Biochemist: A lone tyrosine sits beside a phenylalanine and a leucine in an acid-rich helical site on our target, the DUF1330 domain-containing protein from Halioglobus maricola.

The target sequence is: MDMNPLTHLDKAQPAQMSDEPVIVLNLLKFKSAESQDSYLDYAASFFKTFGARGAEALYCGKLMEKVQGDAGDWDIVILVRYTNRKMFYDMLRSEEYQAFSYLREDALENAVLQPSEAVMPYRTESIEFEGGDWLGEIQKRLAS

The starting 90-residue minibinder is: MSEIITYELADGSTIEFTEDELRALENAMAPFEAEEGEATVEVGSDHLRITFADGSSFEQPLRADEPKPTVGEISRAAHEHFRAQRKAAQ

Predicted starting complex, target first:
Amino acid sequence: MDMNPLTHLDKAQPAQMSDEPVIVLNLLKFKSAESQDSYLDYAASFFKTFGARGAEALYCGKLMEKVQGDAGDWDIVILVRYTNRKMFYDMLRSEEYQAFSYLREDALENAVLQPSEAVMPYRTESIEFEGGDWLGEIQKRLAS
Amino acid sequence: MSEIITYELADGSTIEFTEDELRALENAMAPFEAEEGEATVEVGSDHLRITFADGSSFEQPLRADEPKPTVGEISRAAHEHFRAQRKAAQ
């Protein structure tokens, strides 16, 4: 599968979209342990660019044993909130995103990128990171 | 709509970059900013230069007789350059 999300937009993007926030599911399978670093570089560029516009990582998890199911083999799950679906699709088309999106393509063997709408309220913990170094903290935890 | 900035090349021809493209190049350097400091992008008469606050830099040639490189092509070349510098400094 082509890891560039832009090549899939003609079929994915709906003609009409609500203005509600969306949480985008990312399921990621890395090509190798080394390629995980390329994804972290991608994430650094991504949140530098789109964080101020409302993109927010709500959760990042290292996937463990699969208890049930046949679908895919994944390393990482990430939930990213965007202010709405339009913002998410505009981001994918932007030259700003395309300046570093190859880092994601280089990192991933397989991926799911799927918007969702919250059906229930959700809670997040506020975690303060000095200088916005939450990615450095994630990198440490993924290495353990 | 992003504003277009027109630059004159050494032979008198012009090249255009949008503000979004230049900002995208700066933001794409985020992986290196923790150690090298903040990146800036400048367009000269025969190159585009990316320079970090620590003085390290990368130049992308700009030639009137060649297609304008995409921001993705420029950033990939820059990333390869700065990764090699980082590895050599180990």
């Amino acid at each position: 599968m082509d890891m560039n999300p832009l090549t899939h937009l003609d079929k994915a993007q709906p003609a009409q979209m609500s203005d509600e926030p969306v949480i985008v599911l990312n399921l990621l399978k890395f090509k190798s342990a080394e390629s995980q670093d390329s994804y972290l570089d991608y994430a650094a560029s991504f949140f530098k660019t789109f964080g101020a516009r409302g993109a927010e990582a709500l959760y990042c998890g290292k996937l463990m044993e699969k208890v049930q199911g046949d679908a895919g083999d994944w390393d990482i799950v990430i939930l990213v909130r965007y202010t709405n679906r339009k913002m998410f699709y505009d981001m994918l088309r932007s030259e700003e995103y395309q300046a570093f999106s190859y880092l994601r393509e280089d990192a991933l063997e397989n991926a799911v990128l799927q918007p969702s709408e919250a059906v229930m309220p959700y809670r997040t913990e506020s975690i303060e990171f000095e200088g916005g170094d939450w990615l450095g903290e994630i990198q440490k935890r993924l290495a353990s | 709509m992003s504003e277009i900035i027109t630059y004159e090349l050494a032979d008198g021809s012009t090249i255009e970059f949008t503000e979004d493209e230049l900002r995208a190049l700066e933001n794409a350097m985020a992986p290196f900013e923790a150690e090298e400091g903040e990146a800036t992008v400048e367009v000269g008469s025969d190159h585009l230069r990316i320079t970090f606050a620590d003085g390290s830099s990368f130049e992308q040639p700009l030639r009137a007789d060649e297609p304008k490189p995409t921001v993705g092509e420029i950033s990939r070349a820059a990333h390869e350059h700065f990764r090699a510098q980082r590895k050599a400094a180990q």

How do they meet?

Structural biologist: Every structure and outcome here is a computed prediction, not a measurement. The binder's first helix lies across the target's D41, A44, S45, K48, T49, E96 and F100. Its second helix reaches that tyrosine, Y102, along with target D41, A99, L103 and D106. Each step mutates the baseline, the best binder so far.

Biochemist: Does A24D/N27L hurt or help binding?

Structural biologist: It is predicted to hurt badly, leaving no reliable pose. Binder A24 rests against target E96, so aspartate may be repelled there, while leucine removes the amide lying against target K48 and T49. Either could be responsible.

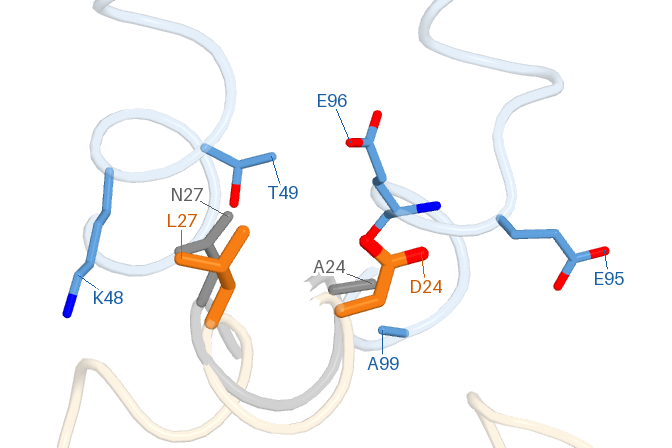
A24D/N27L near target K48, T49, E95, E96 and A99, with old side chains gray, new ones orange and target residues blue. Each close-up shows one of several predicted models, with close polar atoms joined by dashes; the text goes by what most predictions agree on, which may be fewer bonds.

Biochemist: Does A24R/R76M/H79A improve or worsen binding?

Structural biologist: It worsens predicted binding greatly, and the placement becomes uncertain. Arginine might complement target E96, but the other mutations remove the side chains that form a salt bridge with target D106 and a hydrogen bond with target Y102.

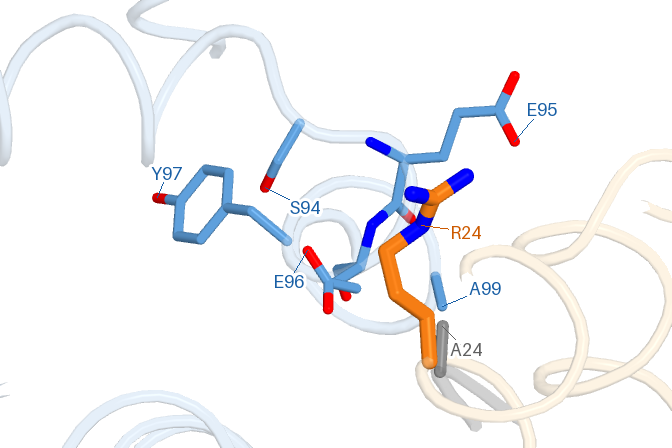
A24R, laid onto the earlier design's pose, near target S94, E95, E96, Y97 and A99.

Biochemist: With N27D/E38D/S45A, does the binder hold on any differently?

Structural biologist: Yes, it loses hold in the model, with no dependable pose. The binder's E38 and S45 are loop residues without steady contacts, so suspicion falls on N27D, although an acid beside target K48 looks reasonable.

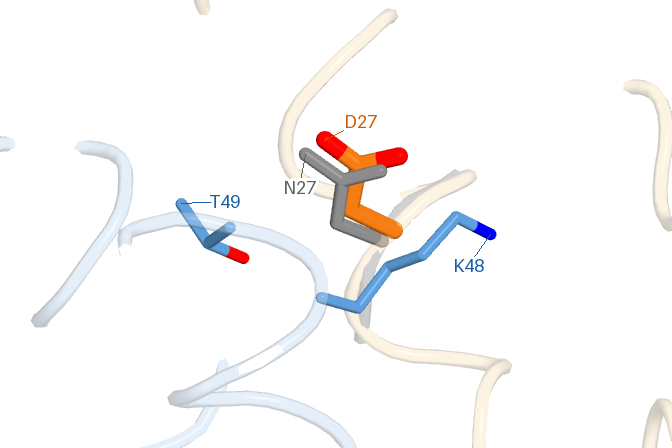
N27D beside target K48 and T49.

Biochemist: Is binding increased, decreased or unchanged with E21R/A24K?

Structural biologist: Sharply decreased, by prediction. Binder E21 lies near target E95, and A24 against target E96, so positive charges look attractive. Yet no convincing complex emerges, and the contacts don't explain why.

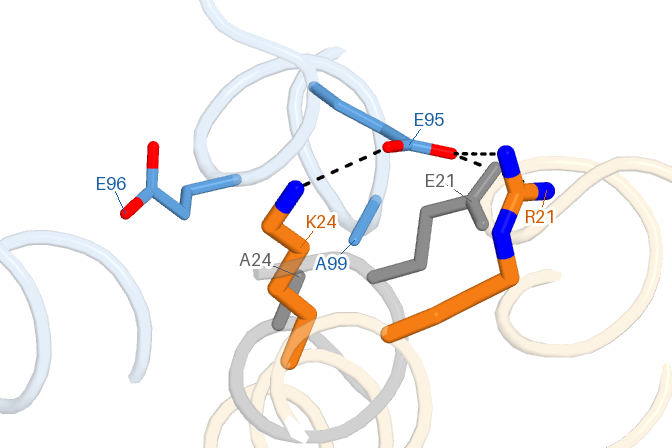
E21R/A24K near target E95, E96 and A99.

Biochemist: Is binding gained or reduced with E33Q/E36R/H79M?

Structural biologist: Gained, in the prediction, making this the baseline. Q33 gives up the salt bridge to target K48, and R36 makes no steady contact. M79 loses histidine's contacts with target Y102 but stays against L103, a suitably greasy partner. Binder R86 now pairs with target D41, R83 reaches target L103 and P31 target A44, while D20 and A28 leave target E96 and F100. No single mutation can take the credit.

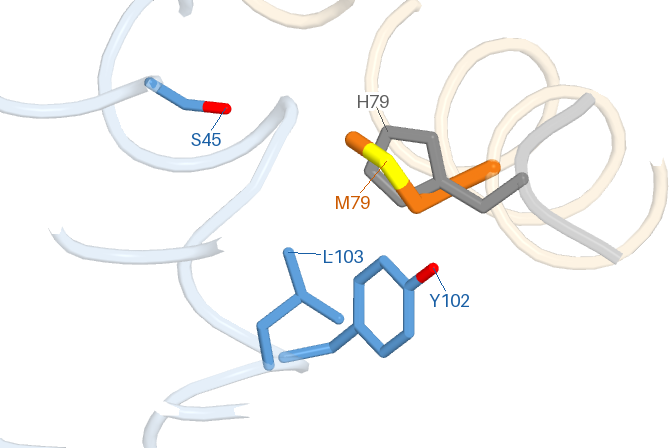
H79M near target S45, Y102 and L103.

Biochemist: Does A28L/E80L help or hurt?

Structural biologist: It hurts modelled binding severely, and no clear pose remains. Binder A28 hydrogen-bonds through its backbone to target S45, so leucine may fit poorly at such close range. However, E80, which grazes target Y102, changes too.

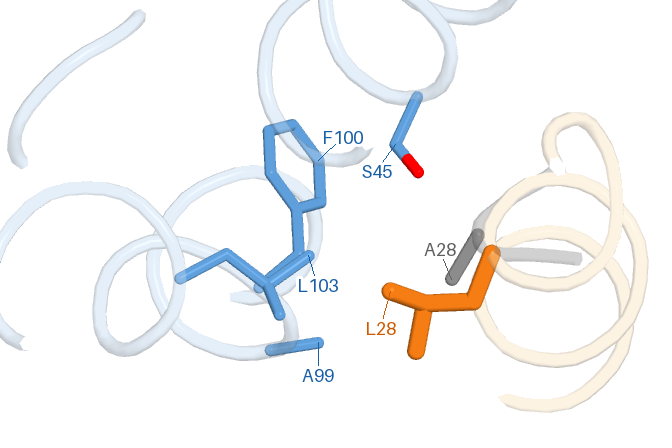
A28L among target S45, A99, F100 and L103.

Biochemist: Does A28F/R86F improve binding or worsen it?

Structural biologist: It worsens it greatly in the prediction, leaving the pose unresolved. A ring at binder position 28 may crowd target S45, and F86 cannot replace arginine's salt bridge with target D41.

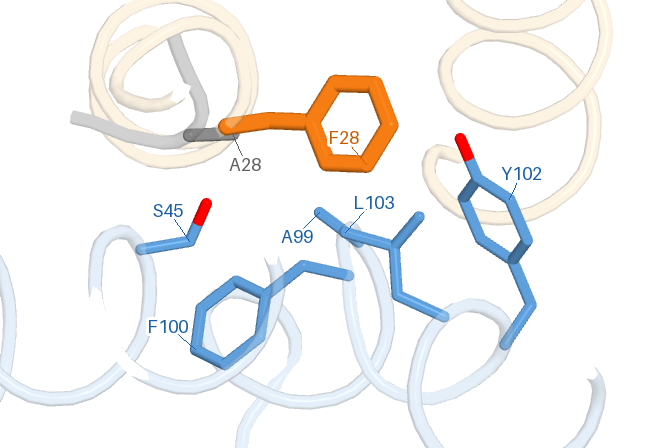
A28F among target S45, A99, F100, Y102 and L103.

Biochemist: Does P31W change the binder's hold?

Structural biologist: Yes, the predicted hold is far weaker, with no trustworthy placement. This first-helix proline nestles against target D41 and A44, where tryptophan is probably too large.

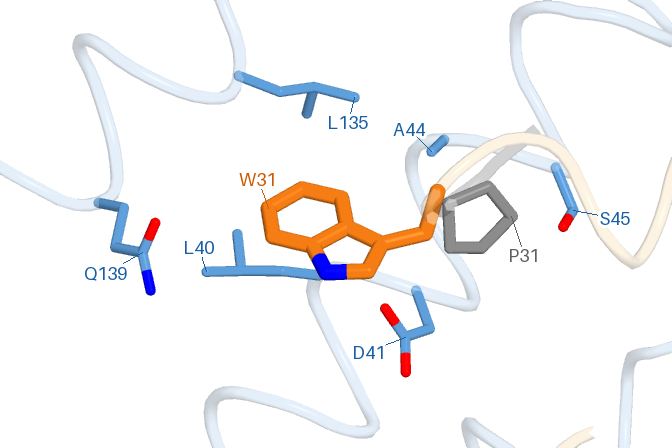
P31W near target L40, D41, A44, S45, L135 and Q139.

Biochemist: How would you classify binding with A30L/E80S?

Structural biologist: Much decreased in the model, which settles on no pose. Binder A30 fits against target A44 and K48, perhaps leaving little room for leucine. The effect of shortening E80 near target Y102 can't be separated out.

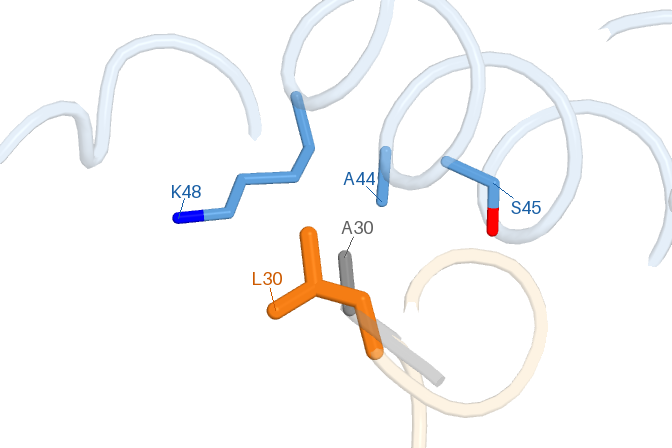
A30L beside target A44, S45 and K48.

Biochemist: Is binding gained or reduced with P31N/R76Y/M79I?

Structural biologist: Heavily reduced, by prediction. The original residues lean on target D41 and A44, on Y102, and on L103, respectively. With all those contacts altered and no reliable pose, the cause stays open.

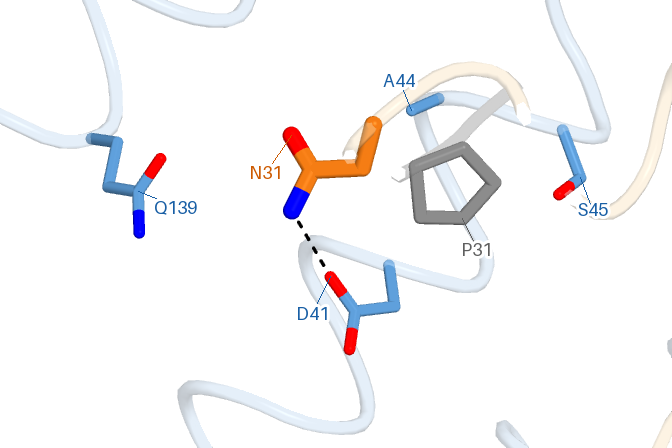
P31N near target D41, A44, S45 and Q139.

Biochemist: Does R83K alone hurt or help?

Structural biologist: It hurts predicted binding. Lysine keeps the second helix's salt bridge to target D41 but loses arginine's packing against S38 and L103, and binder R86 loses its own bridge to D41. New contacts with target F100, K48 and D106 don't compensate. Arginine's broad, flat end seems to offer more than charge.

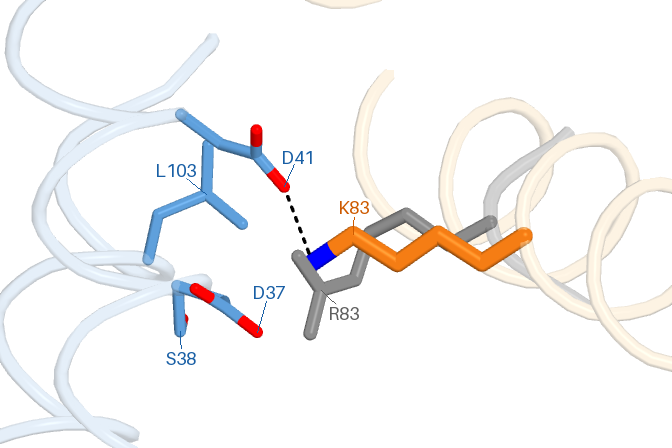
R83K near target D37, S38, D41 and L103.

Biochemist: Does A24I/R76M/R83K improve or worsen things?

Structural biologist: It worsens computed binding greatly. I24 touches target E95 and E96, M76 stays on target Y102, and binder V71 and M79 add packing against target E95 and F100. But K83 keeps only target L103, losing S38 and the D41 salt bridge. Extra packing apparently can't offset the combined costs.

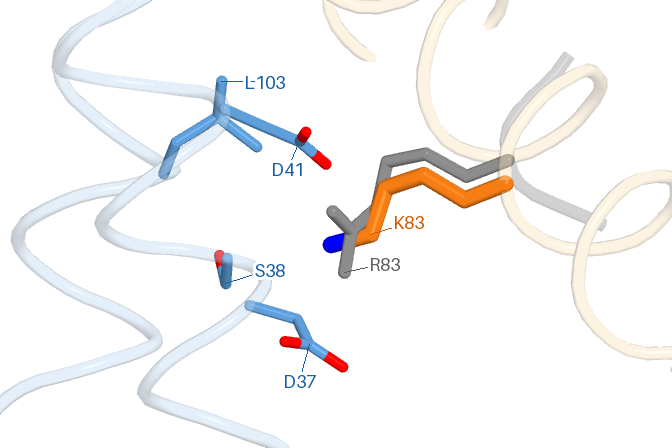
R83K in this variant, with target D37, S38, D41 and L103.

Biochemist: With A28I, does the binder hold on any differently?

Structural biologist: Yes, it is predicted to hold on better, and this becomes the baseline. I28 keeps the backbone hydrogen bond to target S45 and adds hydrophobic contact with F100. Leucine and phenylalanine here come with other mutations, so a preference for isoleucine's shape is plausible but unproven.

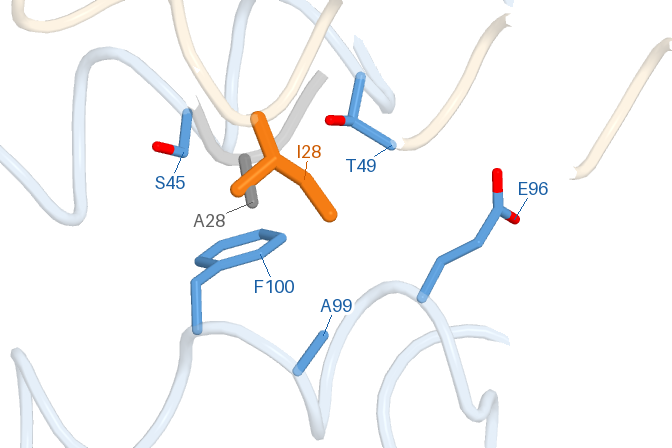
A28I among target S45, T49, E96, A99 and F100.

Biochemist: Is binding increased, decreased or unchanged with N27S/A30V/R86H?

Structural biologist: Greatly decreased in the prediction, with no firm pose. Serine has less reach toward target K48 and T49, valine adds bulk against A44, and mostly neutral histidine is a poor partner for D41. Any could contribute.

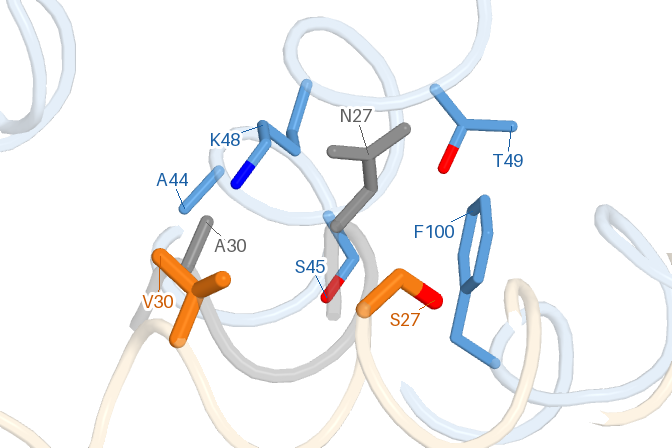
N27S/A30V near target A44, S45, K48, T49 and F100.

Biochemist: Is it gained or reduced with D20S/R86L?

Structural biologist: Predicted binding is much reduced, and the placement is uncertain. Binder D20 has no steady contact in the baseline, so losing R86's salt bridge to target D41 is the likelier cause.

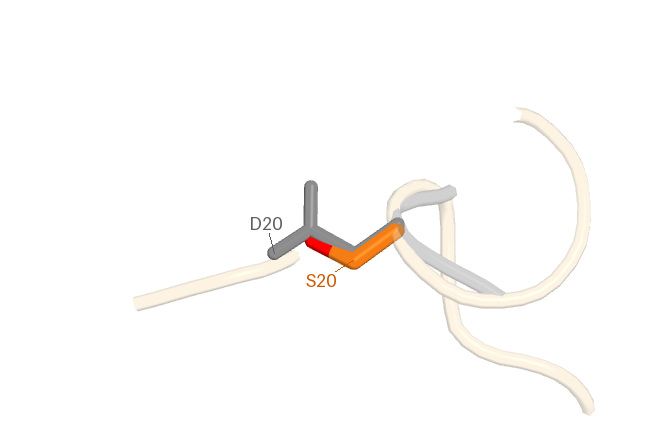
D20S, laid onto the earlier design's pose, with no target residue close enough to draw.

Biochemist: Does A30I/E80D/R86Y hurt or help?

Structural biologist: It hurts badly in the model, leaving no credible pose. Isoleucine may crowd target A44 and K48, aspartate may be too short for the hydrogen bond binder E80 now makes to target Y102, and tyrosine removes a charge facing target D41.

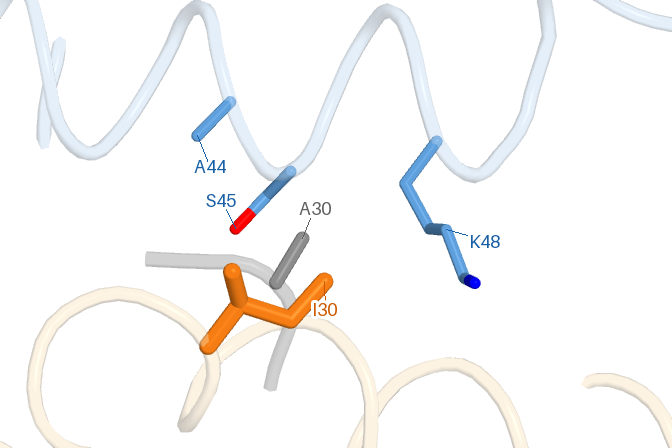
A30I beside target A44, S45 and K48.

Biochemist: Does N27Y/R83K improve or worsen binding?

Structural biologist: It worsens predicted binding by a wide margin. Y27 still lies against target K48 and T49, while K83 keeps target L103 but loses the D41 salt bridge. That fits lysine's earlier showing, though tyrosine may add its own cost.

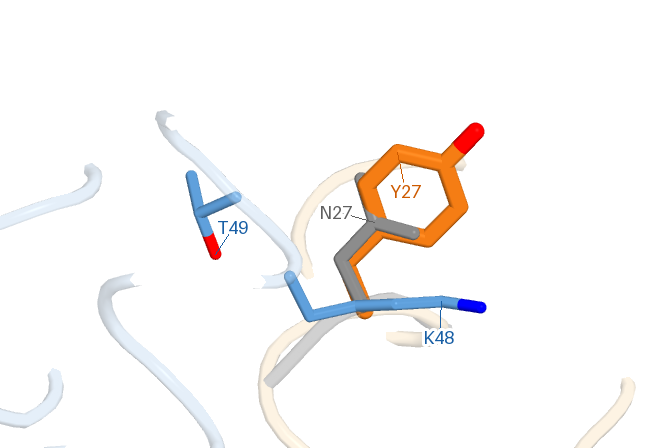
N27Y beside target K48 and T49.

Biochemist: Does I4T/S75G change the hold?

Structural biologist: Yes, the modelled hold is better, and both mutations join the baseline. Position 4, in the binder's first strand, has no steady target contact, and position 75 only brushes target A99 before and after. The gains lie elsewhere: binder I28 reaches target A99, and binder loop residue T70 packs against and hydrogen-bonds to target E95. Glycine may let the second helix settle differently, but neither mutation is tested alone.

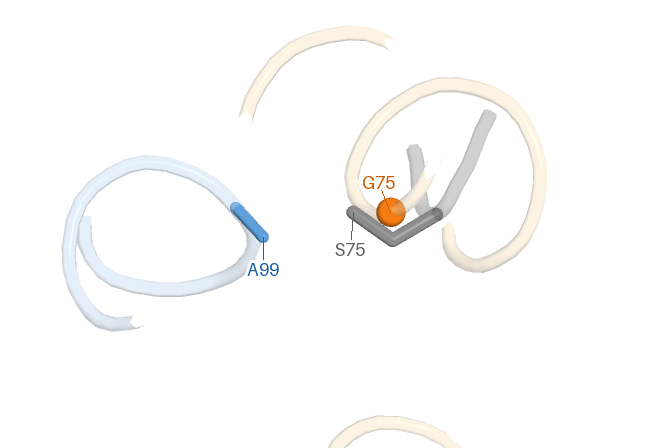
S75G beside target A99.

Biochemist: Which design comes out best overall?

Structural biologist: The one carrying I4T/A28I/E33Q/E36R/S75G/H79M. It is predicted to bind far better than the start, with a confidently modelled interface.

Its sequence is: MSETITYELADGSTIEFTEDELRALENIMAPFQAERGEATVEVGSDHLRITFADGSSFEQPLRADEPKPTVGEIGRAAMEHFRAQRKAAQ

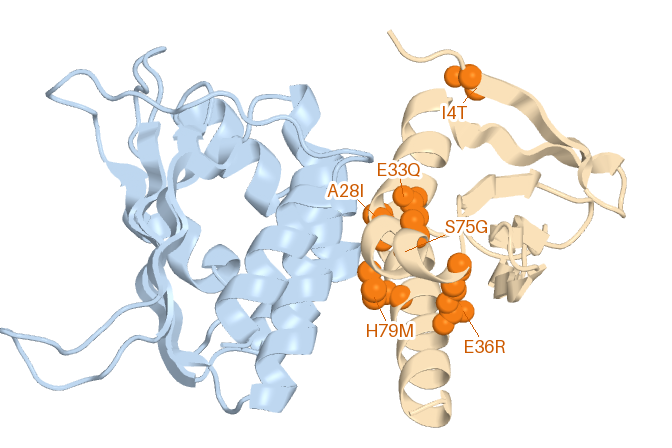
The whole final complex, with the target pale blue, the binder pale orange and side chains that differ from the start as orange spheres.

Biochemist: So what does this target want from a binder?

Structural biologist: The predictions favor arginines at binder positions 83 and 86, both paired with target D41. They favor moderate hydrophobic side chains in the middle: I28 against target A99 and F100, and M79 against target Y102 and L103. Around these, binder R76 and E80 flank target Y102, and T70 meets target E95.

Along the first helix, they favor keeping compact residues: A24 against target E96, N27 against target K48 and T49, and A30 and P31 around target A44. They argue most directly against tryptophan at binder position 31 and lysine at 83. Charge at 24, extra bulk at 30 and replacing R86 also look best avoided, though that evidence comes only from combined mutations.